# Shaping a minibinder for a fungal cysteine cluster protein

The target is a CxC2-like cysteine cluster KDZ transposase-associated domain-containing protein from the mushroom Pleurotus eryngii, and the sequence here may be just one domain of it. The site combines helices, loops and short pieces of strand, with aromatic, aliphatic and polar side chains. The binder has 83 residues.

Target sequence: MGVYRCPQCLNECLFCQGCTVEHHEASPFHVVKKWNFQFFNQCSLQSLGLSIQLGHPLGVPCPNPTWAYEKGFTIITSHGIILTILHFCDCGLATLCPAQLLQGHLFPATTIDPHTAATFKVLWLFQLLTFGSKVSGFEFYTTLVCLTDNLGEPTPVSLYHN

Starting binder: QKYVRVKIIIKIGGDEYELPMLARIDDDDDDDSEAERQTKAVKEHLKKGFDNVTVSYTKEEEIEFSSAGSGFNFISFLLFLQN

Backbone model:
Amino acid sequence: MGVYRCPQCLNECLFCQGCTVEHHEASPFHVVKKWNFQFFNQCSLQSLGLSIQLGHPLGVPCPNPTWAYEKGFTIITSHGIILTILHFCDCGLATLCPAQLLQGHLFPATTIDPHTAATFKVLWLFQLLTFGSKVSGFEFYTTLVCLTDNLGEPTPVSLYHN
Amino acid sequence: QKYVRVKIIIKIGGDEYELPMLARIDDDDDDDSEAERQTKAVKEHLKKGFDNVTVSYTKEEEIEFSSAGSGFNFISFLLFLQN
């Protein structure tokens, strides 16, 4: 039942839910589209069952996962602002849970009980912009919000600007 | 305006992490005061939740832009996002 398409992948074929999740284990920040037999709707990988496990190799189950934030962890990425399920590993000699964010190249916005982090890549992108232009943090954040709302749309209708 | 590419090296316990950053080079300031300020800001941010934090940097190539940008401190940007 192939109804899912990822506009950010090189291959924009329709895949089933399970294949879509499997293809995105290493690219969890993509925003996908679901065909409802009339048009494509935006759909999160988290809603399809994707979660991010820190402190473990990709595809290796964690025997003692703990929620980073049970209401959903916010990640600021160059693809947009992503709300996702994020788990720390709380196994034996594992790195302290918030430091696992740094292992994943996620810089925590707060360090005691982080609810939000930014990818190292998006921070680099922002710095490049601010050194060549006078863009503000607000303008950059607003751009990412707009990117999130319009990411993966197959037509310009959703990008309409008055 | 001149900038230097820096690699911020974060050490927590026995683990090491690298964070790429750009630092503005002011007129006659040859001691990388902006890179040192940003490195210290990263350390103070991480120390709030981690013990035994060491943060240093290494300089890489210098970069010159024809225009003067804002040069926003990204720690301030991250704190803005918490609101």

Nothing here has been made or tested in a lab, so every structure and binding effect is a prediction. Each design puts replacements into the binder and is compared with the parent sequence, the best one up to that point.

## 1. Positions 50, 65 and 70

Methionine in place of Phe50, tyrosine in place of Phe65 and glycine in place of Ser70 are predicted to be tolerated. Met50 still touches target Pro98, trading Ala99 and Thr111 for Leu96, and Tyr65 stays on target Phe131. Gly70 loses serine's hydrogen bonds to target Thr130, Ser133 and Val135, suggesting that this loop network is not essential. The starting binder remains the parent sequence.

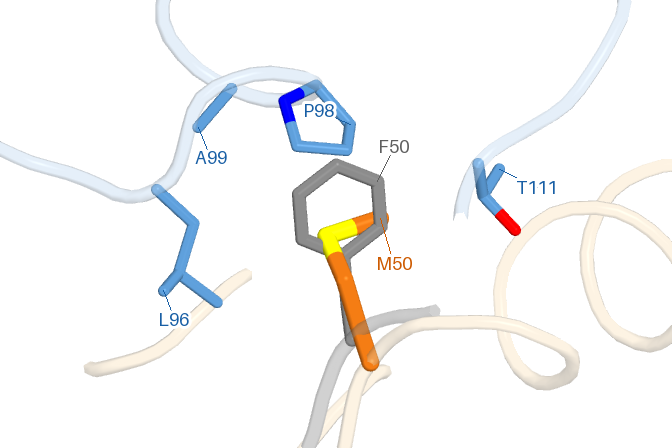
Methionine in place of Phe50 near target Leu96, Pro98, Ala99 and Thr111, with the old side chain gray, the new one orange and target residues blue. Dashes in these pictures mark polar contacts in a single prediction; the text counts only contacts that most of the models share.

## 2. Positions 15 and 68

With glutamate in place of Asp15 and glycine in place of Ala68, predicted binding hardly moves. The longer acid drops the hydrogen bond to target Thr95 and finds no stable partner, while position 68 only grazes the target either way. Both seem peripheral, and neither replacement is kept.

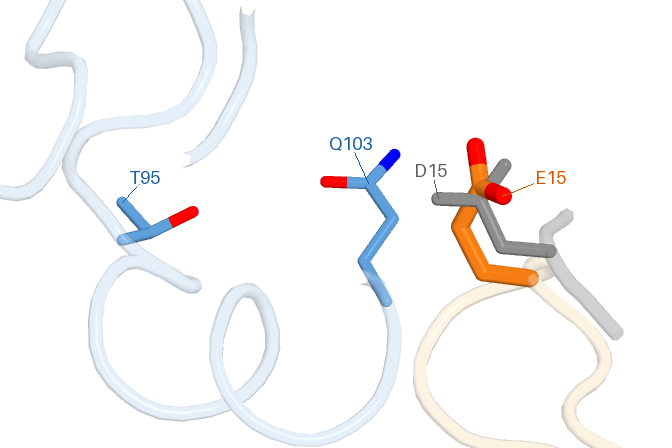
Glutamate in place of Asp15, shown with target Thr95 and Gln103.

## 3. Positions 71, 72 and 77

Serine in place of Gly71, alanine in place of Phe72 and leucine in place of Phe77 come out level in the prediction. The binder loop loses a backbone hydrogen bond to target Thr130 and its ring contact with Phe126. Leu77, in the second helix, lets go of target Leu123 but still covers Phe126, Gly137 and Phe140, which may be enough nonpolar contact. The parent sequence stands.

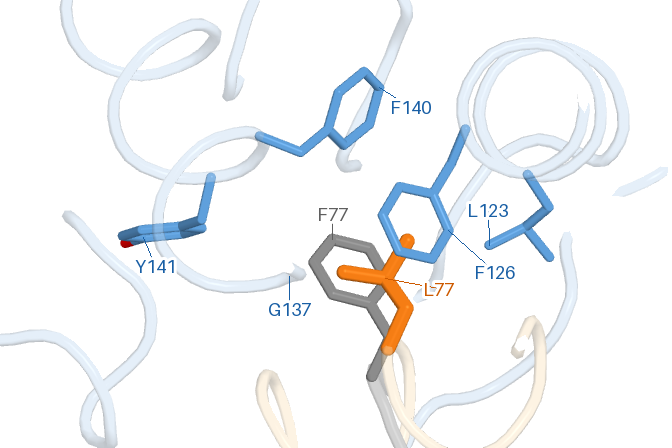
Leucine in place of Phe77 among target Leu123, Phe126, Gly137, Phe140 and Tyr141.

## 4. Positions 22 and 70

Tyrosine in place of Leu22, with leucine in place of Ser70, is predicted to leave binding about the same. On the second strand, Tyr22 keeps leucine's contacts with target Trp124, Gln127 and Phe131 and adds Leu128, though binder Pro20 slips off Trp124. Leu70 preserves the backbone bonds to target Thr130 and Ser133, which need no particular side chain. Neither is carried forward.

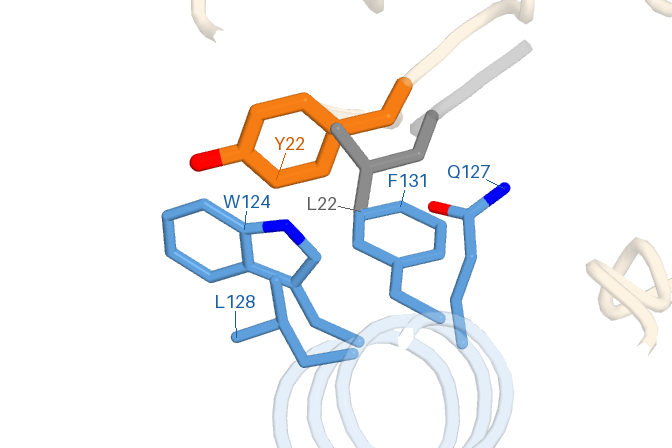
Tyrosine in place of Leu22 beside target Trp124, Gln127, Leu128 and Phe131.

## 5. Positions 17 and 45

Valine in place of Tyr17 and phenylalanine in place of His45 are predicted to boost binding. His45, in the first helix, hydrogen-bonds to the backbone of target Pro108 and Ala109. Phenylalanine cannot, but it keeps the packing against target Phe107 and Ala109 and extends it to Thr110 and Thr111. On the second strand, Val17 retains target Leu102 and Gln103 and picks up Phe120.

Both replacements remove polar groups from a largely greasy surface, a plausible reason for the gain, though their shares cannot be separated. This design becomes the parent sequence.

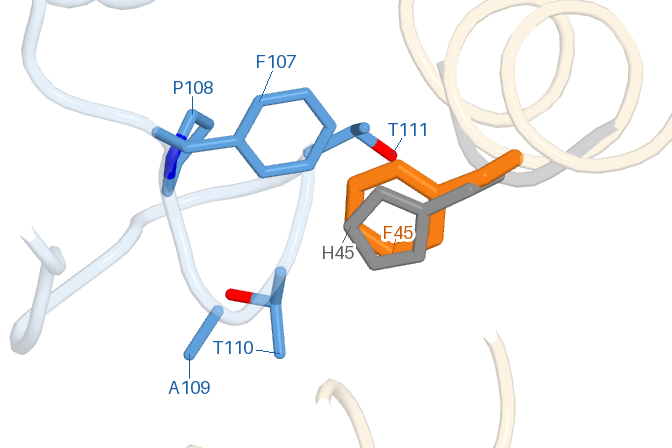
Phenylalanine in place of His45 with target Phe107, Pro108, Ala109, Thr110 and Thr111.

## 6. Positions 46, 48 and 82

Phenylalanine in place of Leu46, valine in place of Lys48 and glutamate in place of Gln82 are predicted to diminish binding. Leu46 rests on target Leu102, whereas the ring also reaches Pro98, Phe107, Pro108 and Thr111. Yet binder Gly49 loses its backbone bond to target Thr111, perhaps because the added bulk shifts the helix.

Position 48 stays marginal. Glu82 lacks glutamine's side-chain hydrogen donor, and the bond to the backbone of target Ala109 disappears. Crowding or the new charge could each contribute, and all three replacements are dropped.

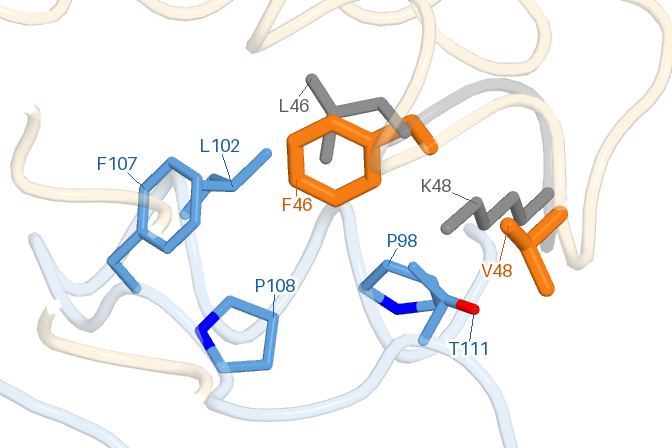
Phenylalanine in place of Leu46 and valine in place of Lys48, with target Pro98, Leu102, Phe107, Pro108 and Thr111.

## 7. Positions 3, 66 and 82

A design with valine in place of Tyr3, proline in place of Ser66 and asparagine in place of Gln82 comes out ahead in the prediction. Val3 still leans on target Phe131 but gives up tyrosine's hydrogen bond to its backbone. Binder Gln1 now makes such a bond, and binder Arg24 joins the packing there.

Asn82, a shorter amide, leaves target Thr110 while keeping the bond to Ala109. Position 66 has no lasting target contact before or after, although proline may stiffen its loop. No single replacement can claim the gain, and all three enter the parent sequence.

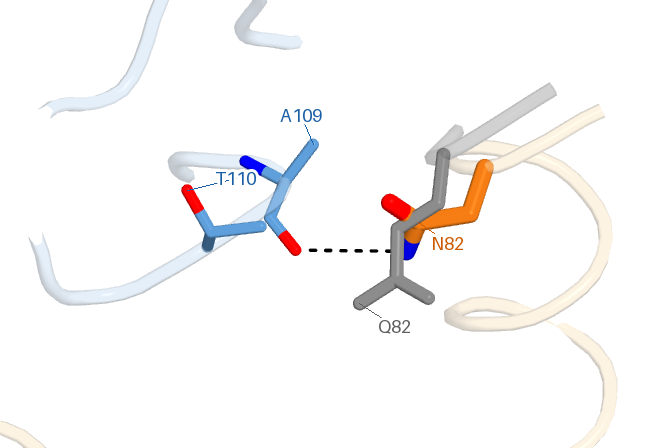
Asparagine in place of Gln82 next to target Ala109 and Thr110.

## 8. Positions 22, 71 and 80

Tyrosine in place of Leu22, aspartate in place of Gly71 and leucine in place of Phe80 are predicted to destabilize the complex severely. Tyr22 no longer packs against target Gln127, and binder Arg5 and Pro20 both leave Trp124. Asp71 loses the backbone bond to target Thr130, and Leu80 keeps Gly137 but loses Tyr141.

Tyr22 was tolerated in design 4, so any harm it does presumably depends on its surroundings. With several patches disturbed, the cause is uncertain. The parent sequence is unchanged.

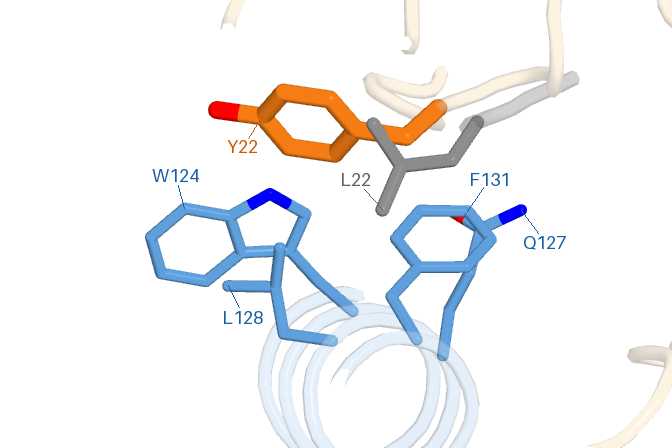
Tyrosine in place of Leu22, drawn with target Trp124, Gln127, Leu128 and Phe131.

## 9. Positions 5, 10 and 21

The prediction is essentially flat for lysine in place of Arg5, valine in place of Ile10 and glutamine in place of Met21. Lysine's long chain lies against target Trp124 as arginine's does, and position 10 still only brushes Leu102. Gln21 adds a hydrogen bond to target Gln127 while binder Pro20 loses one, possibly an even trade. None is adopted.

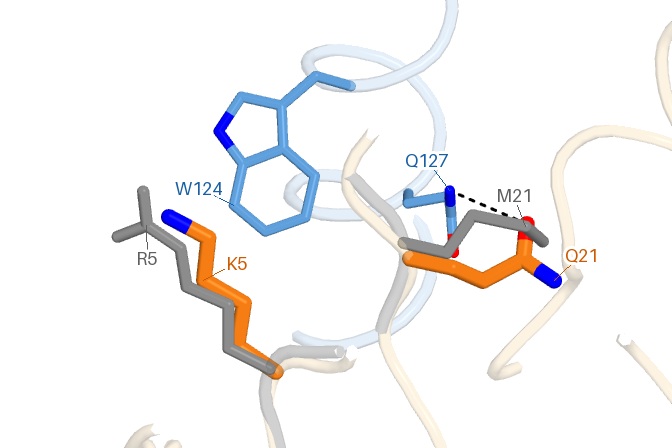
Glutamine in place of Met21 and lysine in place of Arg5, with target Trp124 and Gln127.

## 10. Positions 21 and 50

Asparagine in place of Met21 and aspartate in place of Phe50 are predicted to be tolerated. Asn21 stays against target Gln127, but Asp50 all but abandons Leu96, Pro98 and Ala99. Binder Ile10 and Ile12 settle onto target Leu102, which may offset the missing ring. The parent sequence stays.

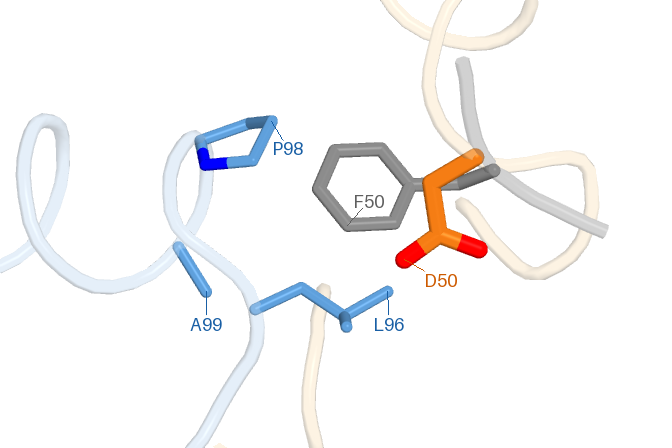
Aspartate in place of Phe50 near target Leu96, Pro98 and Ala99.

## 11. Positions 19, 50 and 70

Methionine in place of Leu19, leucine in place of Phe50 and glutamate in place of Ser70 make no clear difference to predicted binding. Met19 takes over the nonpolar contacts with target Phe107 and Phe120, and Leu50 holds Leu96 and Pro98 without Ala99. Glu70 keeps a backbone bond to target Thr130 but not Ser133. These look like adequate stand-ins, and none is retained.

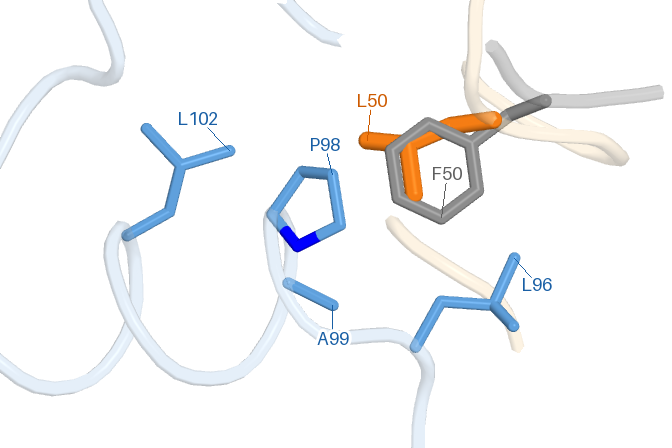
Leucine in place of Phe50 with target Leu96, Pro98, Ala99 and Leu102.

## 12. Positions 1, 50 and 80

With phenylalanine in place of Gln1, leucine in place of Phe50 and leucine in place of Phe80, the design comes out behind in the prediction. Phe1 loses the hydrogen bond to target Phe131, but that bond also vanishes in designs 9 and 10 without an overall penalty. Leu50 keeps the same target partners as the ring.

Suspicion therefore falls on Leu80, which trades target Tyr141 for Val157. Both designs carrying it lose that aromatic pairing and fall behind, though neither isolates it. The parent sequence is kept.

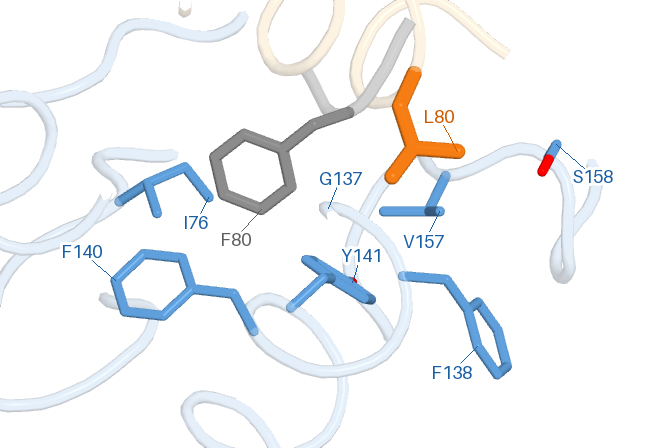
Leucine in place of Phe80 with target Ile76, Gly137, Phe138, Phe140, Tyr141, Val157 and Ser158.

## 13. Positions 5 and 22

Glutamine in place of Arg5 together with tyrosine in place of Leu22 is predicted to be highly damaging. Shorter and uncharged, Gln5 loses target Trp124. Tyr22 again gives up packing against target Gln127, and binder Pro20 detaches from both residues.

As in design 8, positions 5 and 20 leave Trp124 together, whereas design 4 loses only the Pro20 contact. This suggests that the bulkier tyrosine is costly when the rest of the cover on Trp124 goes too. Neither replacement is kept.

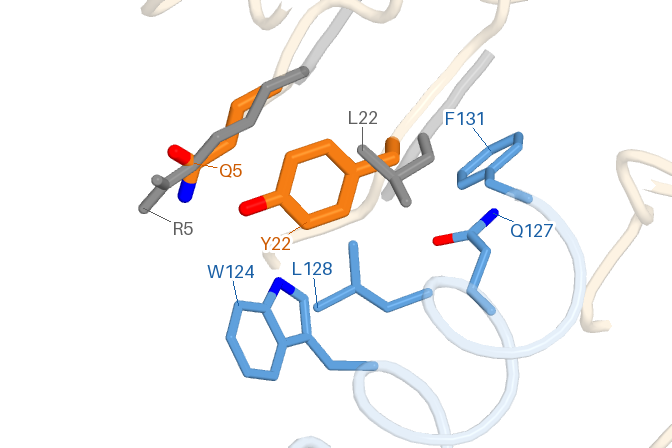
Tyrosine in place of Leu22 and glutamine in place of Arg5, with target Trp124, Gln127, Leu128 and Phe131.

## 14. Positions 65 and 72

Leucine in place of Phe65 and glutamate in place of Phe72 leave predicted binding much as it is. Leu65 releases target Gly132 but holds Phe131. Glu72 loses target Gln127 and Phe131, yet retains Phe126 and the backbone bond to Thr130. As with alanine earlier, position 72 appears to manage without a ring. The parent sequence carries on.

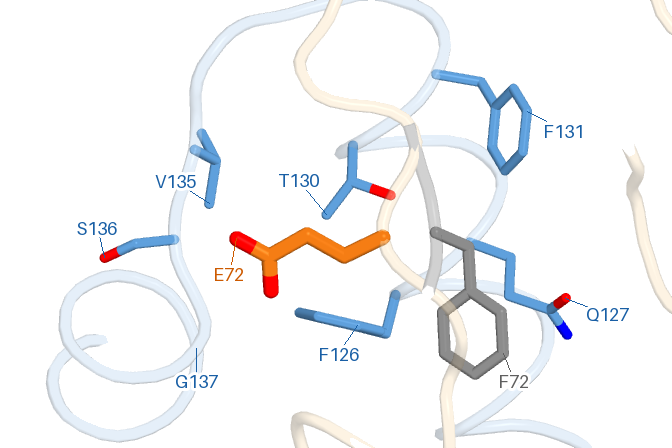
Glutamate in place of Phe72 with target Phe126, Gln127, Thr130, Phe131, Val135, Ser136 and Gly137.

## 15. Positions 48 and 78

Arginine in place of Lys48 and lysine in place of Leu78 are predicted to be neutral. Position 48 still just skims target Thr111 and Ile112. Lys78 loses target Phe107, perhaps affordably because binder Leu19, Phe45 and Phe74 also cover it. Neither joins the parent sequence.

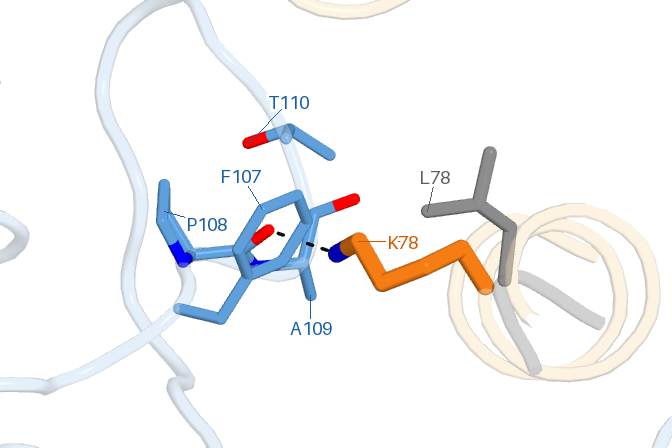
Lysine in place of Leu78, shown with target Phe107, Pro108, Ala109 and Thr110.

## 16. Positions 65 and 78

Tryptophan in place of Phe65 and isoleucine in place of Leu78 come out even in the prediction. Trp65 keeps target Phe131 and Gly132 and adds a hydrogen bond to the Phe131 backbone. Ile78 reaches beyond target Phe107 to Ala109 and Leu123. Binder Ser70 and Phe72 each lose a bond to target Thr130, which may cancel the gains. The parent sequence holds.

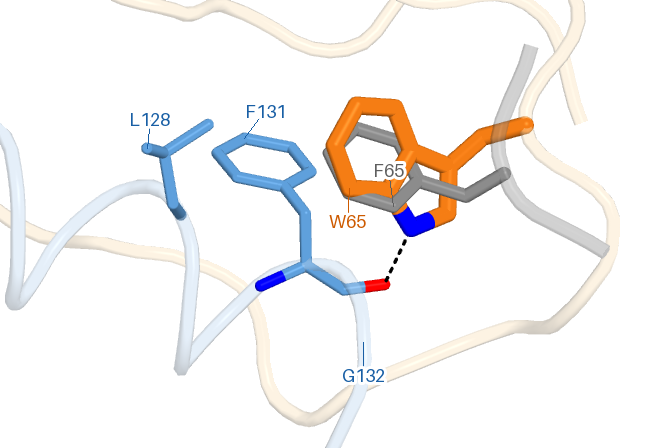
Tryptophan in place of Phe65 beside target Leu128, Phe131 and Gly132.

## What this target wants

Design 7 is the overall best, with Val3, Val17, Phe45, Pro66 and Asn82 as its replacements. It comes out far ahead of the starting binder in the prediction, with a confidently modelled interface.

Final binder: QKVVRVKIIIKIGGDEVELPMLARIDDDDDDDSEAERQTKAVKEFLKKGFDNVTVSYTKEEEIEFPSAGSGFNFISFLLFLNN

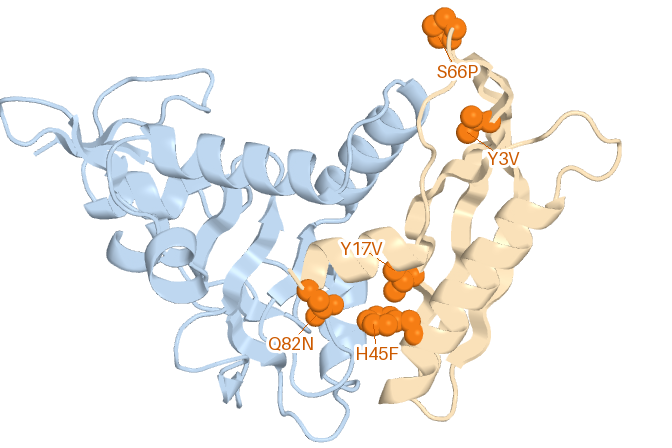
The final complex, with the target pale blue, the binder pale orange and side chains that differ from the start as orange spheres.

The predictions favor nonpolar cover over target Leu102, Phe107 and Phe120, supplied by binder Val17, Phe45 and leucine or methionine at 19. Around target Trp124, Gln127 and Phe131, they favor binder Pro20 and Leu22, a long basic side chain at 5, and compact Val3. In the second helix, they point to an aromatic ring at 80 for target Tyr141 and an amide at 82 for the Ala109 backbone. Binder positions 21, 50, 65, 70, 72 and 78 accept varied side chains.

The predictions argue against tyrosine at 22 in the improved binder, especially with glutamine at 5, and against leucine at 80. Phenylalanine at 46 and acids at 71 or 82 also deserve caution. Since replacements always come in groups here, these preferences are inferences from combinations.